Engineer: The target is a putative tRNA (cytidine(34)-2'-O)-methyltransferase: MATLNIVMVEPEIPQNTGNVARTCAATGATLHLVGPMGFTIDDKKLKRAGLDYWHLLDIRYYATLSDFFKQNTGDFFYFSTKAPRTHTQVSYPDNSYLVFGKETAGLPEELLQKNPDSVVRIPMLEEARSLNLSNAVAIGVYEALRQWDYPRLTRIGHPRSFTW

The starting binder is this nanobody: QVQLQESGGGLVQAGGSLRLSCATSTHLSGGYALAWFRQAPGKEREFVAVLRQRSGRTDYANSVKNRFTISRDNAKNTVYLQMNSLKPEDTAVYYCAAVRIIIVGDSLTLDVNWGQGTQVTVSS

Backbone model:
């Protein structure tokens, strides 16, 4: 079974993270949230009971990017408008990690510089600055899924009042 | 405001089987994960199994792998836990839970809805 991982590095807007979580739930992708975040994750009562409900939703969180890389291995693809190739010009193997930066600044350039063959962008008009983070994530997710031919996803719908 | 009601618990001999049911008050959206937990006397509540509704992905605690199966019937708004090869160590109150992510103000948190529990007792 193909495994897809979505990484949000230091996300700043909780609504974008909420929308990404819904995309991950709909597609079976695992969501990785890397701090520090621009919003609160409120799970104190749940942790006191010794239960980790975030894993039930395939959501992981990490204090730092260093902690994330210590716990995760695989093929990493860094989404940035500064990239020298499009997100469709790479192949996404099993256990790929699609890595997205914060809303205001994207990913740190030193991370991009250390990984030049794995940096990709979504094509946009020249005058456009960037896409909303949750939209960019959805586009990246569905390119990986397209390459995998949408494993275990419903591909055909049925109207109520007629047959196709 | 999801309401959950477990049923199907009881007394069973070791090696036997039971099927637990969890009825939900309404059709749950795909944003929920549906899970079973259990709590033995004097112990903390522990994870048993989860079914993620949109993806269909399931996971199990190591202690129940290959013996327990979580499933659902969408037409009946019901989640099941099929428990086979039961052991005395499986004796516990079993709880159904529905979990989703929500945003409250500027915080990302979880909405966890619990059932009341059903007793399973496995005699040796």
């Amino acid at each position: 079974m193909a495994t897809l991982n979505i990484v949000m590095v230091e996300p700043e807007i909780p609504q974008n993270t909420g929308n990404v979580a819904r995309t991950c739930a709909a597609t079976g992708a695992t969501l990785h949230l890397v701090g520090p975040m621009g919003f609160t994750i409120d799970d104190k009562k749940l942790k006191r009971a010794g239960l980790d409900y975030w894993h039930l939703l395939d959501i992981r969180y990490y204090a730092t990017l260093s902690d994330f890389f210590k716990q995760n291995t695989g093929d990493f693809f860094y989404f940035s408008t500064k990239a020298p190739r499009t997100h469709t010009q790479v192949s996404y193997p099993d256990n790929s990690y699609l890595v997205f930066g914060k809303e205001t600044a994207g990913l740190p350039e030193e991370l991009l510089q250390k990984n030049p063959d794995s940096v990709v962008r979504i094509p946009m008009l020249e005058e456009a600055r960037s896409l909303n983070l949750s939209n960019a994530v959805a586009i990246g997710v569905y390119e990986a899924l397209r390459q995998w031919d949408y494993p275990r996803l419903t591909r055909i719908g049925h109207p109520r009042s007629f047959t196709w | 405001q999801v309401q959950l009601q477990e049923s199907g618990g009881g007394l069973v001999q070791a090696g036997g089987s039971l099927r637990l049911s969890c009825a939900t008050s309404t059709h749950l959206s795909g944003g929920y994960a549906l899970a079973w937990f259990r709590q033995a006397p004097g112990k903390e509540r522990e994870f048993v199994a989860v079914l993620r509704q949109r993806s269909g992905r399931t996971d199990y605690a190591n202690s129940v792998k290959n013996r327990f199966t979580i499933s659902r019937d969408n037409a009946k708004n019901t989640v099941y836990l099929q428990m086979n090869s039961l052991k005395p160590e499986d004796t516990a109150v079993y709880y159904c839970a529905a979990v989703r992510i929500i945003i409250v103000g500027d915080s990302l948190t979880l909405d966890v809805n619990w059932g009341q529990g059903t007793q399973v007792t496995v005699s040796s």

How does it sit?

Analyst: Every structure and binding effect here is a computed prediction, not a measurement. Numbering is sequential along each chain, not by antibody convention. The binder's CDR3 pairs backbones with target T40 and D42, setting its L108 against target T17, F39 and W54. Binder A33, F37, F47 and V50 surround target L56, while CDR2's R52 and R57 form salt bridges with target D58.

Engineer: Which way do A33Y, L108H and V112L shift affinity?

Analyst: Downward; predicted affinity drops sharply. The original residues touch target L56, F39 and Y53 respectively, among others. The variant has no reliable placement, so contacts cannot identify a culprit.

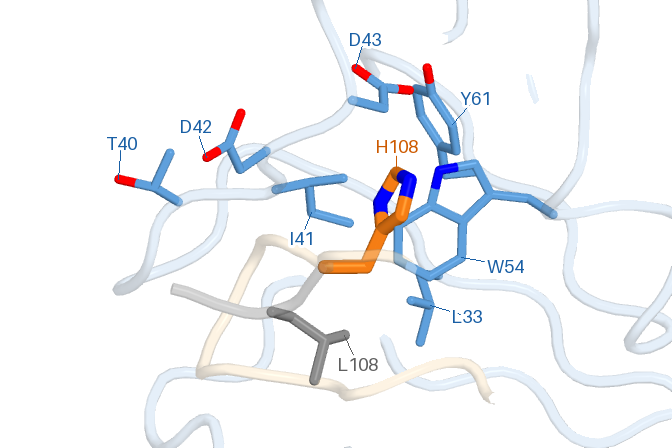
L108H overlaid on the earlier pose, with the old side chain gray, the new orange, and target residues including I41 and W54 blue. Only one of the repeated predictions is pictured each time, with dashes for its possible hydrogen bonds; the text goes by what most predictions agree on, which may be fewer bonds.

Engineer: Does the R52L, D106E, L108I variant bind more tightly than the baseline, our best design so far?

Analyst: No, less tightly, by prediction. Binder L52 touches target L57 and D58 but loses arginine's salt bridge and its hydrogen bonds to the target's H55 and L56 backbone. Binder E106 and I108 preserve the backbone pairing, though I108 trades target W54 for P14. Either loss could matter.

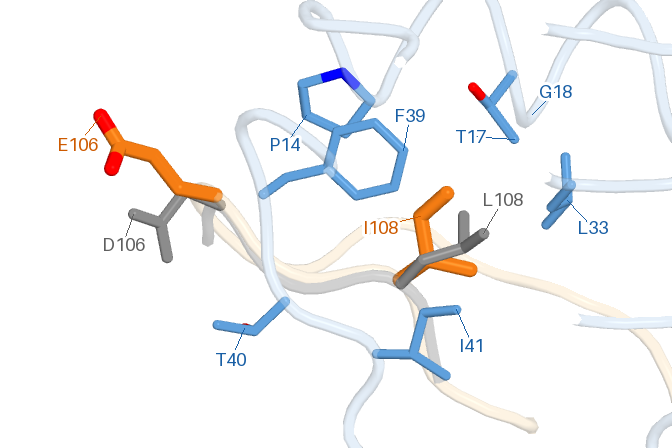
L108I and D106E near target P14, T17, F39 and T40.

Engineer: Tell me whether A35Q, I101W and L110F affect binding.

Analyst: They seem to: modelled binding weakens greatly, with no dependable pose. All enlarge side chains, and binder I101 and L110 already rest against target W54, so crowding is plausible.

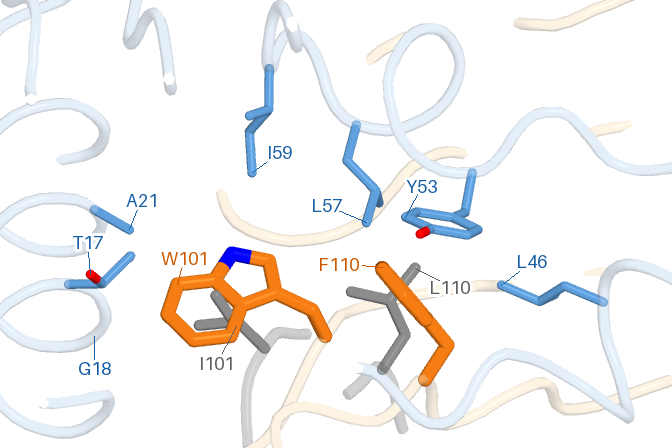
L110F and I101W near target A21, L46 and Y53.

Engineer: Predict where V50L takes affinity.

Analyst: Downward; it likely drops. This CDR2 position still touches target L56, but binder F37 loses that residue, and binder V112 and W114 lose target Y53. The longer leucine may nudge the framework away.

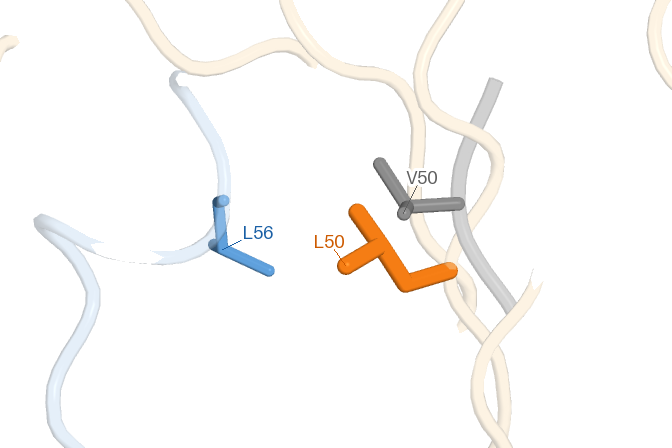
V50L beside target L56.

Engineer: Does V99L tighten binding?

Analyst: No, it is expected to bind about as tightly. This CDR3 side chain switches from target L57 to Y53. Nearby packing gains may offset binder T109's lost hydrogen bond to target D42. The baseline stays.

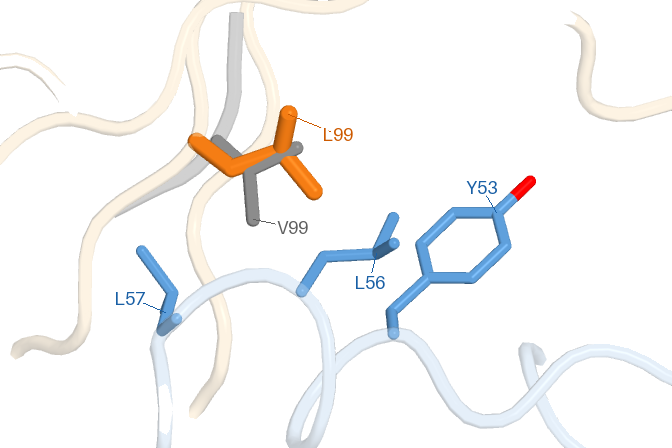
V99L among target Y53, L56 and L57.

Engineer: Does R54L affect binding?

Analyst: It seems to: predicted binding improves. Both CDR2 side chains lie against target A25 and A26, and these nonpolar helical alanines probably suit leucine better than charged arginine. R54L enters the baseline.

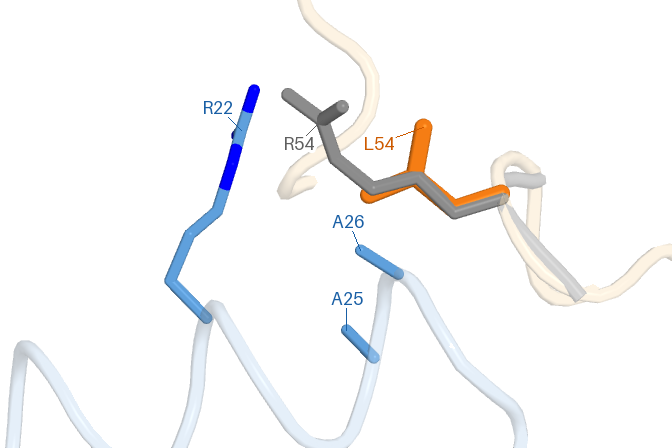
R54L beside target R22, A25 and A26.

Engineer: Which direction does R57Q move affinity?

Analyst: Downward, in the model. Neutral glutamine only grazes target G28 and D58. Its salt bridge to D58 goes, as does binder R52's, suggesting that the arginines work together.

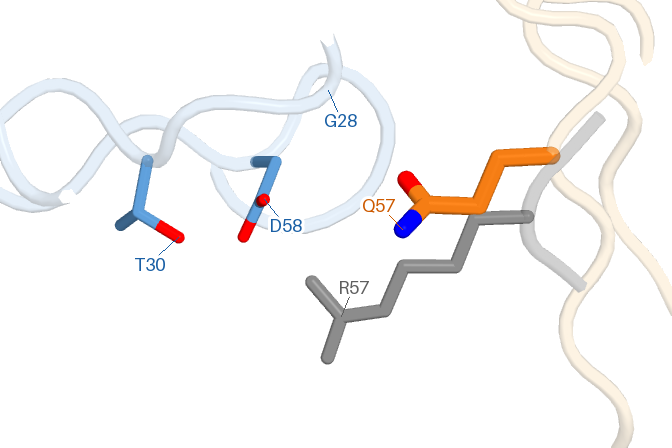
R57Q near target G28, T30 and D58.

Engineer: Is I103T tighter than the baseline?

Analyst: No, it is computed to be weaker. Threonine still meets target P14 and Q15, but offers less nonpolar surface, and binder T109 loses its packing against target D42. Both may contribute.

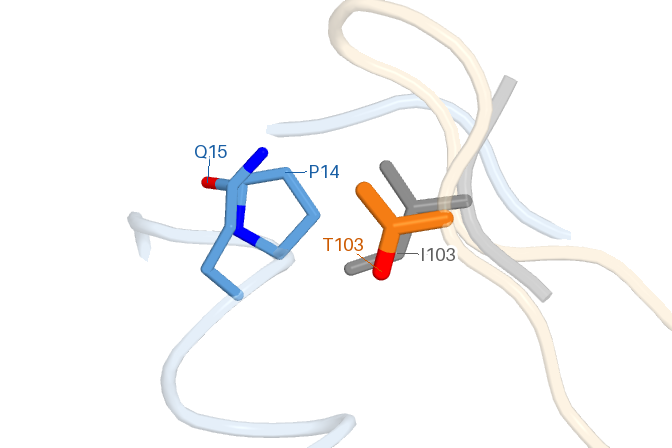
I103T beside target P14 and Q15.

Engineer: Tell me whether L110I changes binding.

Analyst: It doesn't appear to in the prediction. This CDR3 residue keeps target Y53 and W54 while releasing L46, suggesting that contact is dispensable. The replacement isn't kept.

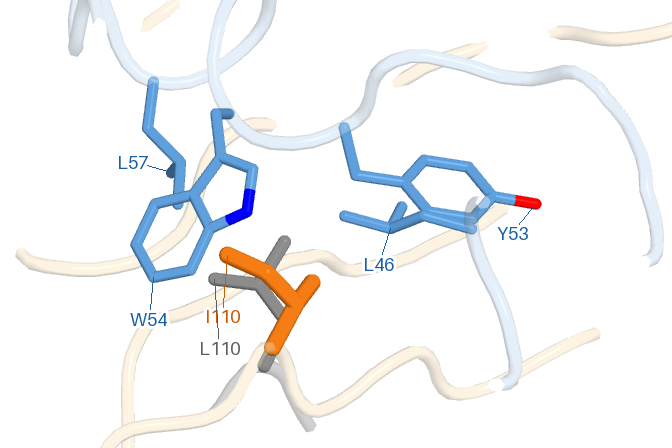
L110I among target L46, Y53 and W54.

Engineer: Predict the shift from R52L, I101D and S107Y.

Analyst: Downward; affinity likely plunges, and no trustworthy pose emerges. Binder R52's bridge to target D58 becomes impossible, aspartate brings charge where binder I101 meets target A21 and W54, and tyrosine adds bulk by target T40. Their effects cannot be separated.

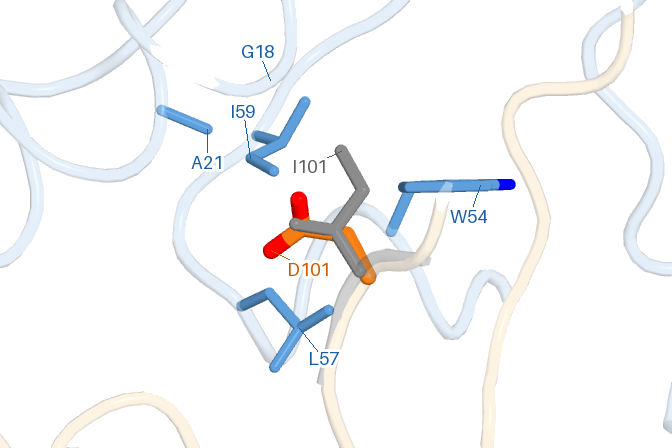
I101D near target A21, W54 and I59.

Engineer: Do R52Y, L54F and I101L give tighter binding?

Analyst: No, far weaker predicted binding. Binder Y52 keeps a hydrogen bond to target H55's backbone but loses the one to L56 and the D58 salt bridge. Binder F54 still covers the alanines, while L101 leaves target A21 and W54 for L57. Binder L110 and W114 also lose aromatic contacts, so the damage may be distributed.

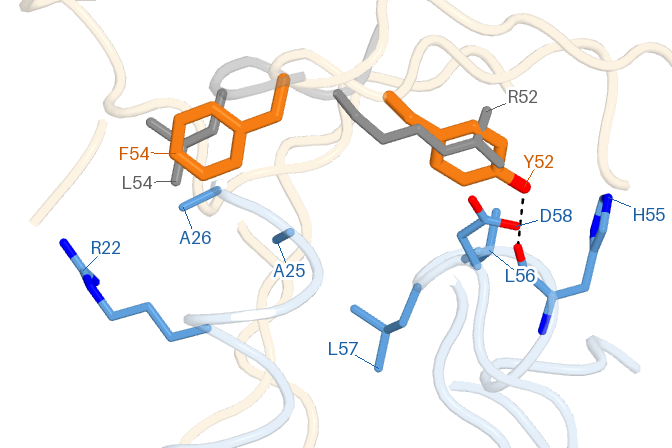
R52Y and L54F near target A25, A26, H55 and D58.

Engineer: Do S55D, R57K and L108E affect binding?

Analyst: They seem to: computed binding weakens severely, leaving the placement uncertain. Glutamate may pay for burying charge in binder L108's largely hydrophobic site, though the CDR2 replacements near target G28 and D58 could contribute.

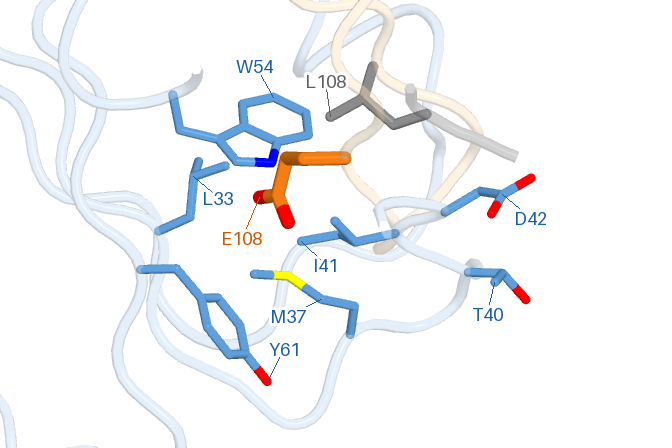
L108E overlaid on the earlier pose, near target I41, D42 and W54.

Engineer: Which way do I103V, V104S and T109G move affinity?

Analyst: Upward; it likely rises, and all are carried forward. Binder V103 retains target P14 and Q15, position 104 still has no stable partner, and G109 gives up threonine's hydrogen bond to target D42. Meanwhile, binder G105 and D106 gain backbone hydrogen bonds to target Q15 and T40 respectively, and binder L108 adds target I41. Smaller side chains may let CDR3 settle closer.

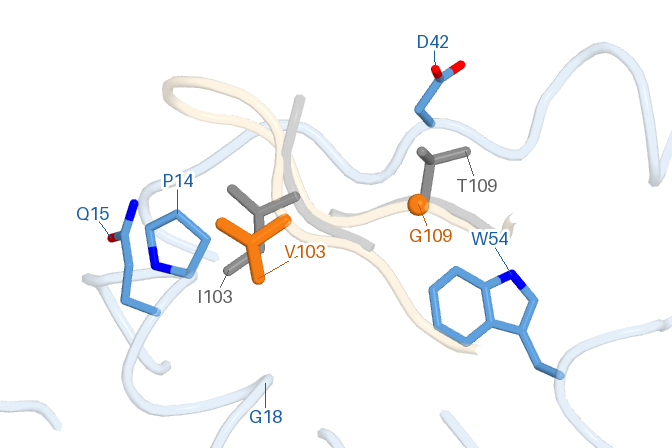
I103V and T109G near target P14, Q15, D42 and W54.

Engineer: Does adding I101L, S104R and G105K tighten binding?

Analyst: Yes, by prediction, and this becomes the baseline. Binder L101 keeps target W54 and exchanges A21 for I59. Binder K105 loses glycine's hydrogen bond to target Q15, but R104 supplies one through its backbone and forms a salt bridge with target D42. That charge pairing may help, although this round doesn't isolate it.

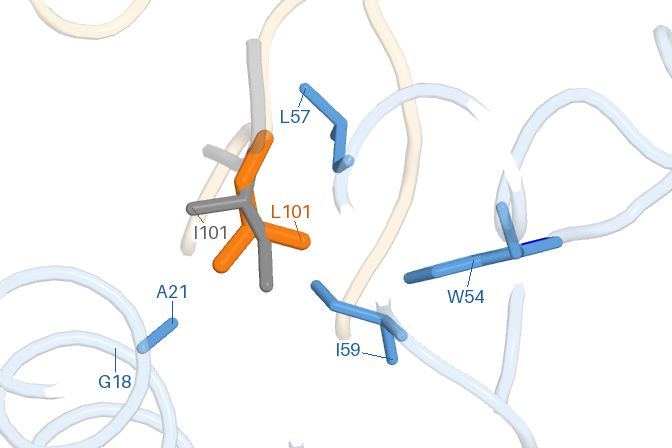
I101L among target A21, W54 and I59.

Engineer: Tell me whether L54D, K105M and L108H alter binding.

Analyst: They seem to: modelled binding is far weaker, without a credible pose. Binder K105 only brushes the target, whereas both leucines are well packed, making their polar replacements the likelier causes.

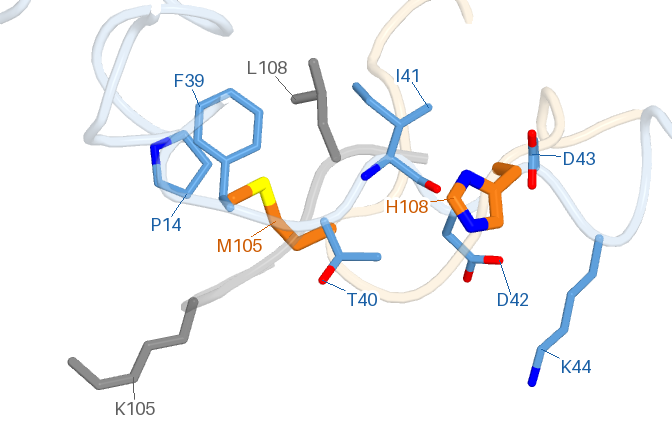
L108H and K105M overlaid on the earlier pose, near target P14, F39 and D42.

Engineer: Predict the direction for L54V, S55F and L108K.

Analyst: Steeply downward, in the model, with the arrangement unresolved. Valine shortens the side chain facing target A25 and A26, phenylalanine adds bulk next door, and lysine brings charge toward target F39 and I41. Any might hurt.

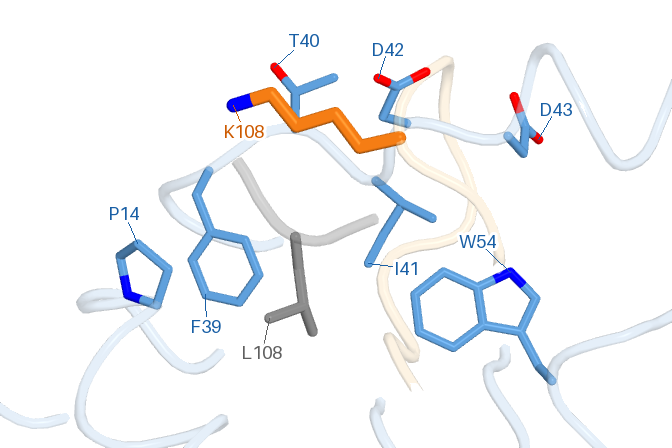
L108K overlaid on the earlier pose, near target F39, I41 and W54.

Engineer: Does the R57F, S107G, L108K variant bind more tightly?

Analyst: No, it is expected to bind far less tightly, and it can't be placed reliably. Besides charging binder position 108, this round removes an arginine paired with target D58 and a serine touching target T40, so blame remains uncertain.

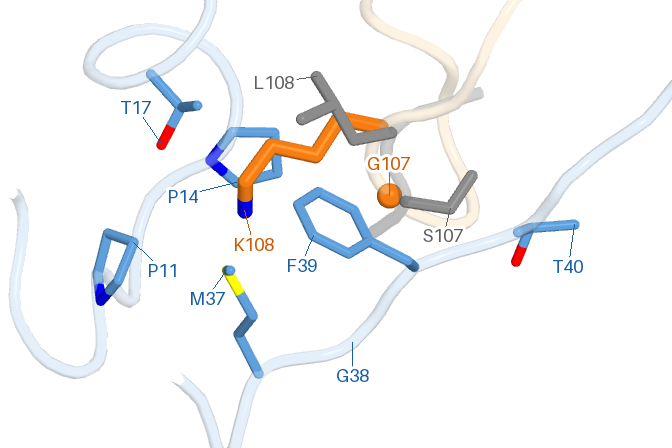
L108K and S107G near target T17, F39 and T40.

Engineer: Which design is best overall?

Analyst: The one carrying R54L, I101L, I103V, V104R, G105K and T109G, with a confidently modelled interface and far better predicted binding than the start: QVQLQESGGGLVQAGGSLRLSCATSTHLSGGYALAWFRQAPGKEREFVAVLRQLSGRTDYANSVKNRFTISRDNAKNTVYLQMNSLKPEDTAVYYCAAVRLIVRKDSLGLDVNWGQGTQVTVSS

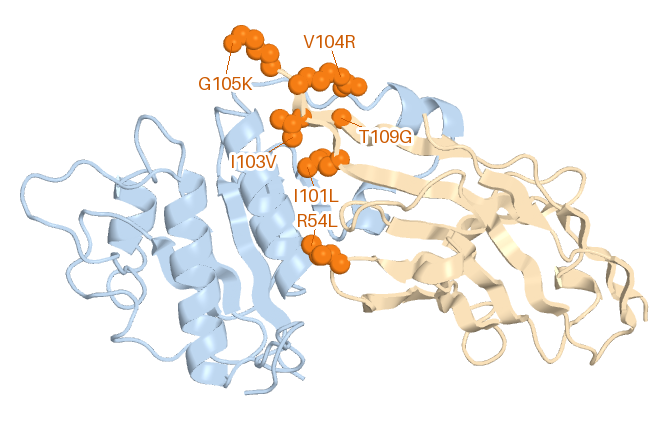
The final complex, with the target pale blue, the binder pale orange and side chains changed from the start as orange spheres.

Engineer: What does this target want from a binder?

Analyst: The predictions favor a CDR3 that pairs backbones with target T40 and D42 and holds its L108 against target T17, F39, I41 and W54. They favor aliphatic residues at binder 101, 103 and 110, with R104 facing target D42 and glycine at 109, though those last two are supported only in combinations. In CDR2, they favor arginines at 52 and 57 for target D58, leucine at 54 for the alanine patch, and compact valine at 50 beside target L56.

They argue against removing those arginines, enlarging binder 50 or making 103 polar. Polar or charged residues at binder 108 also look best avoided: every such variant fares far worse, although each carries other replacements too.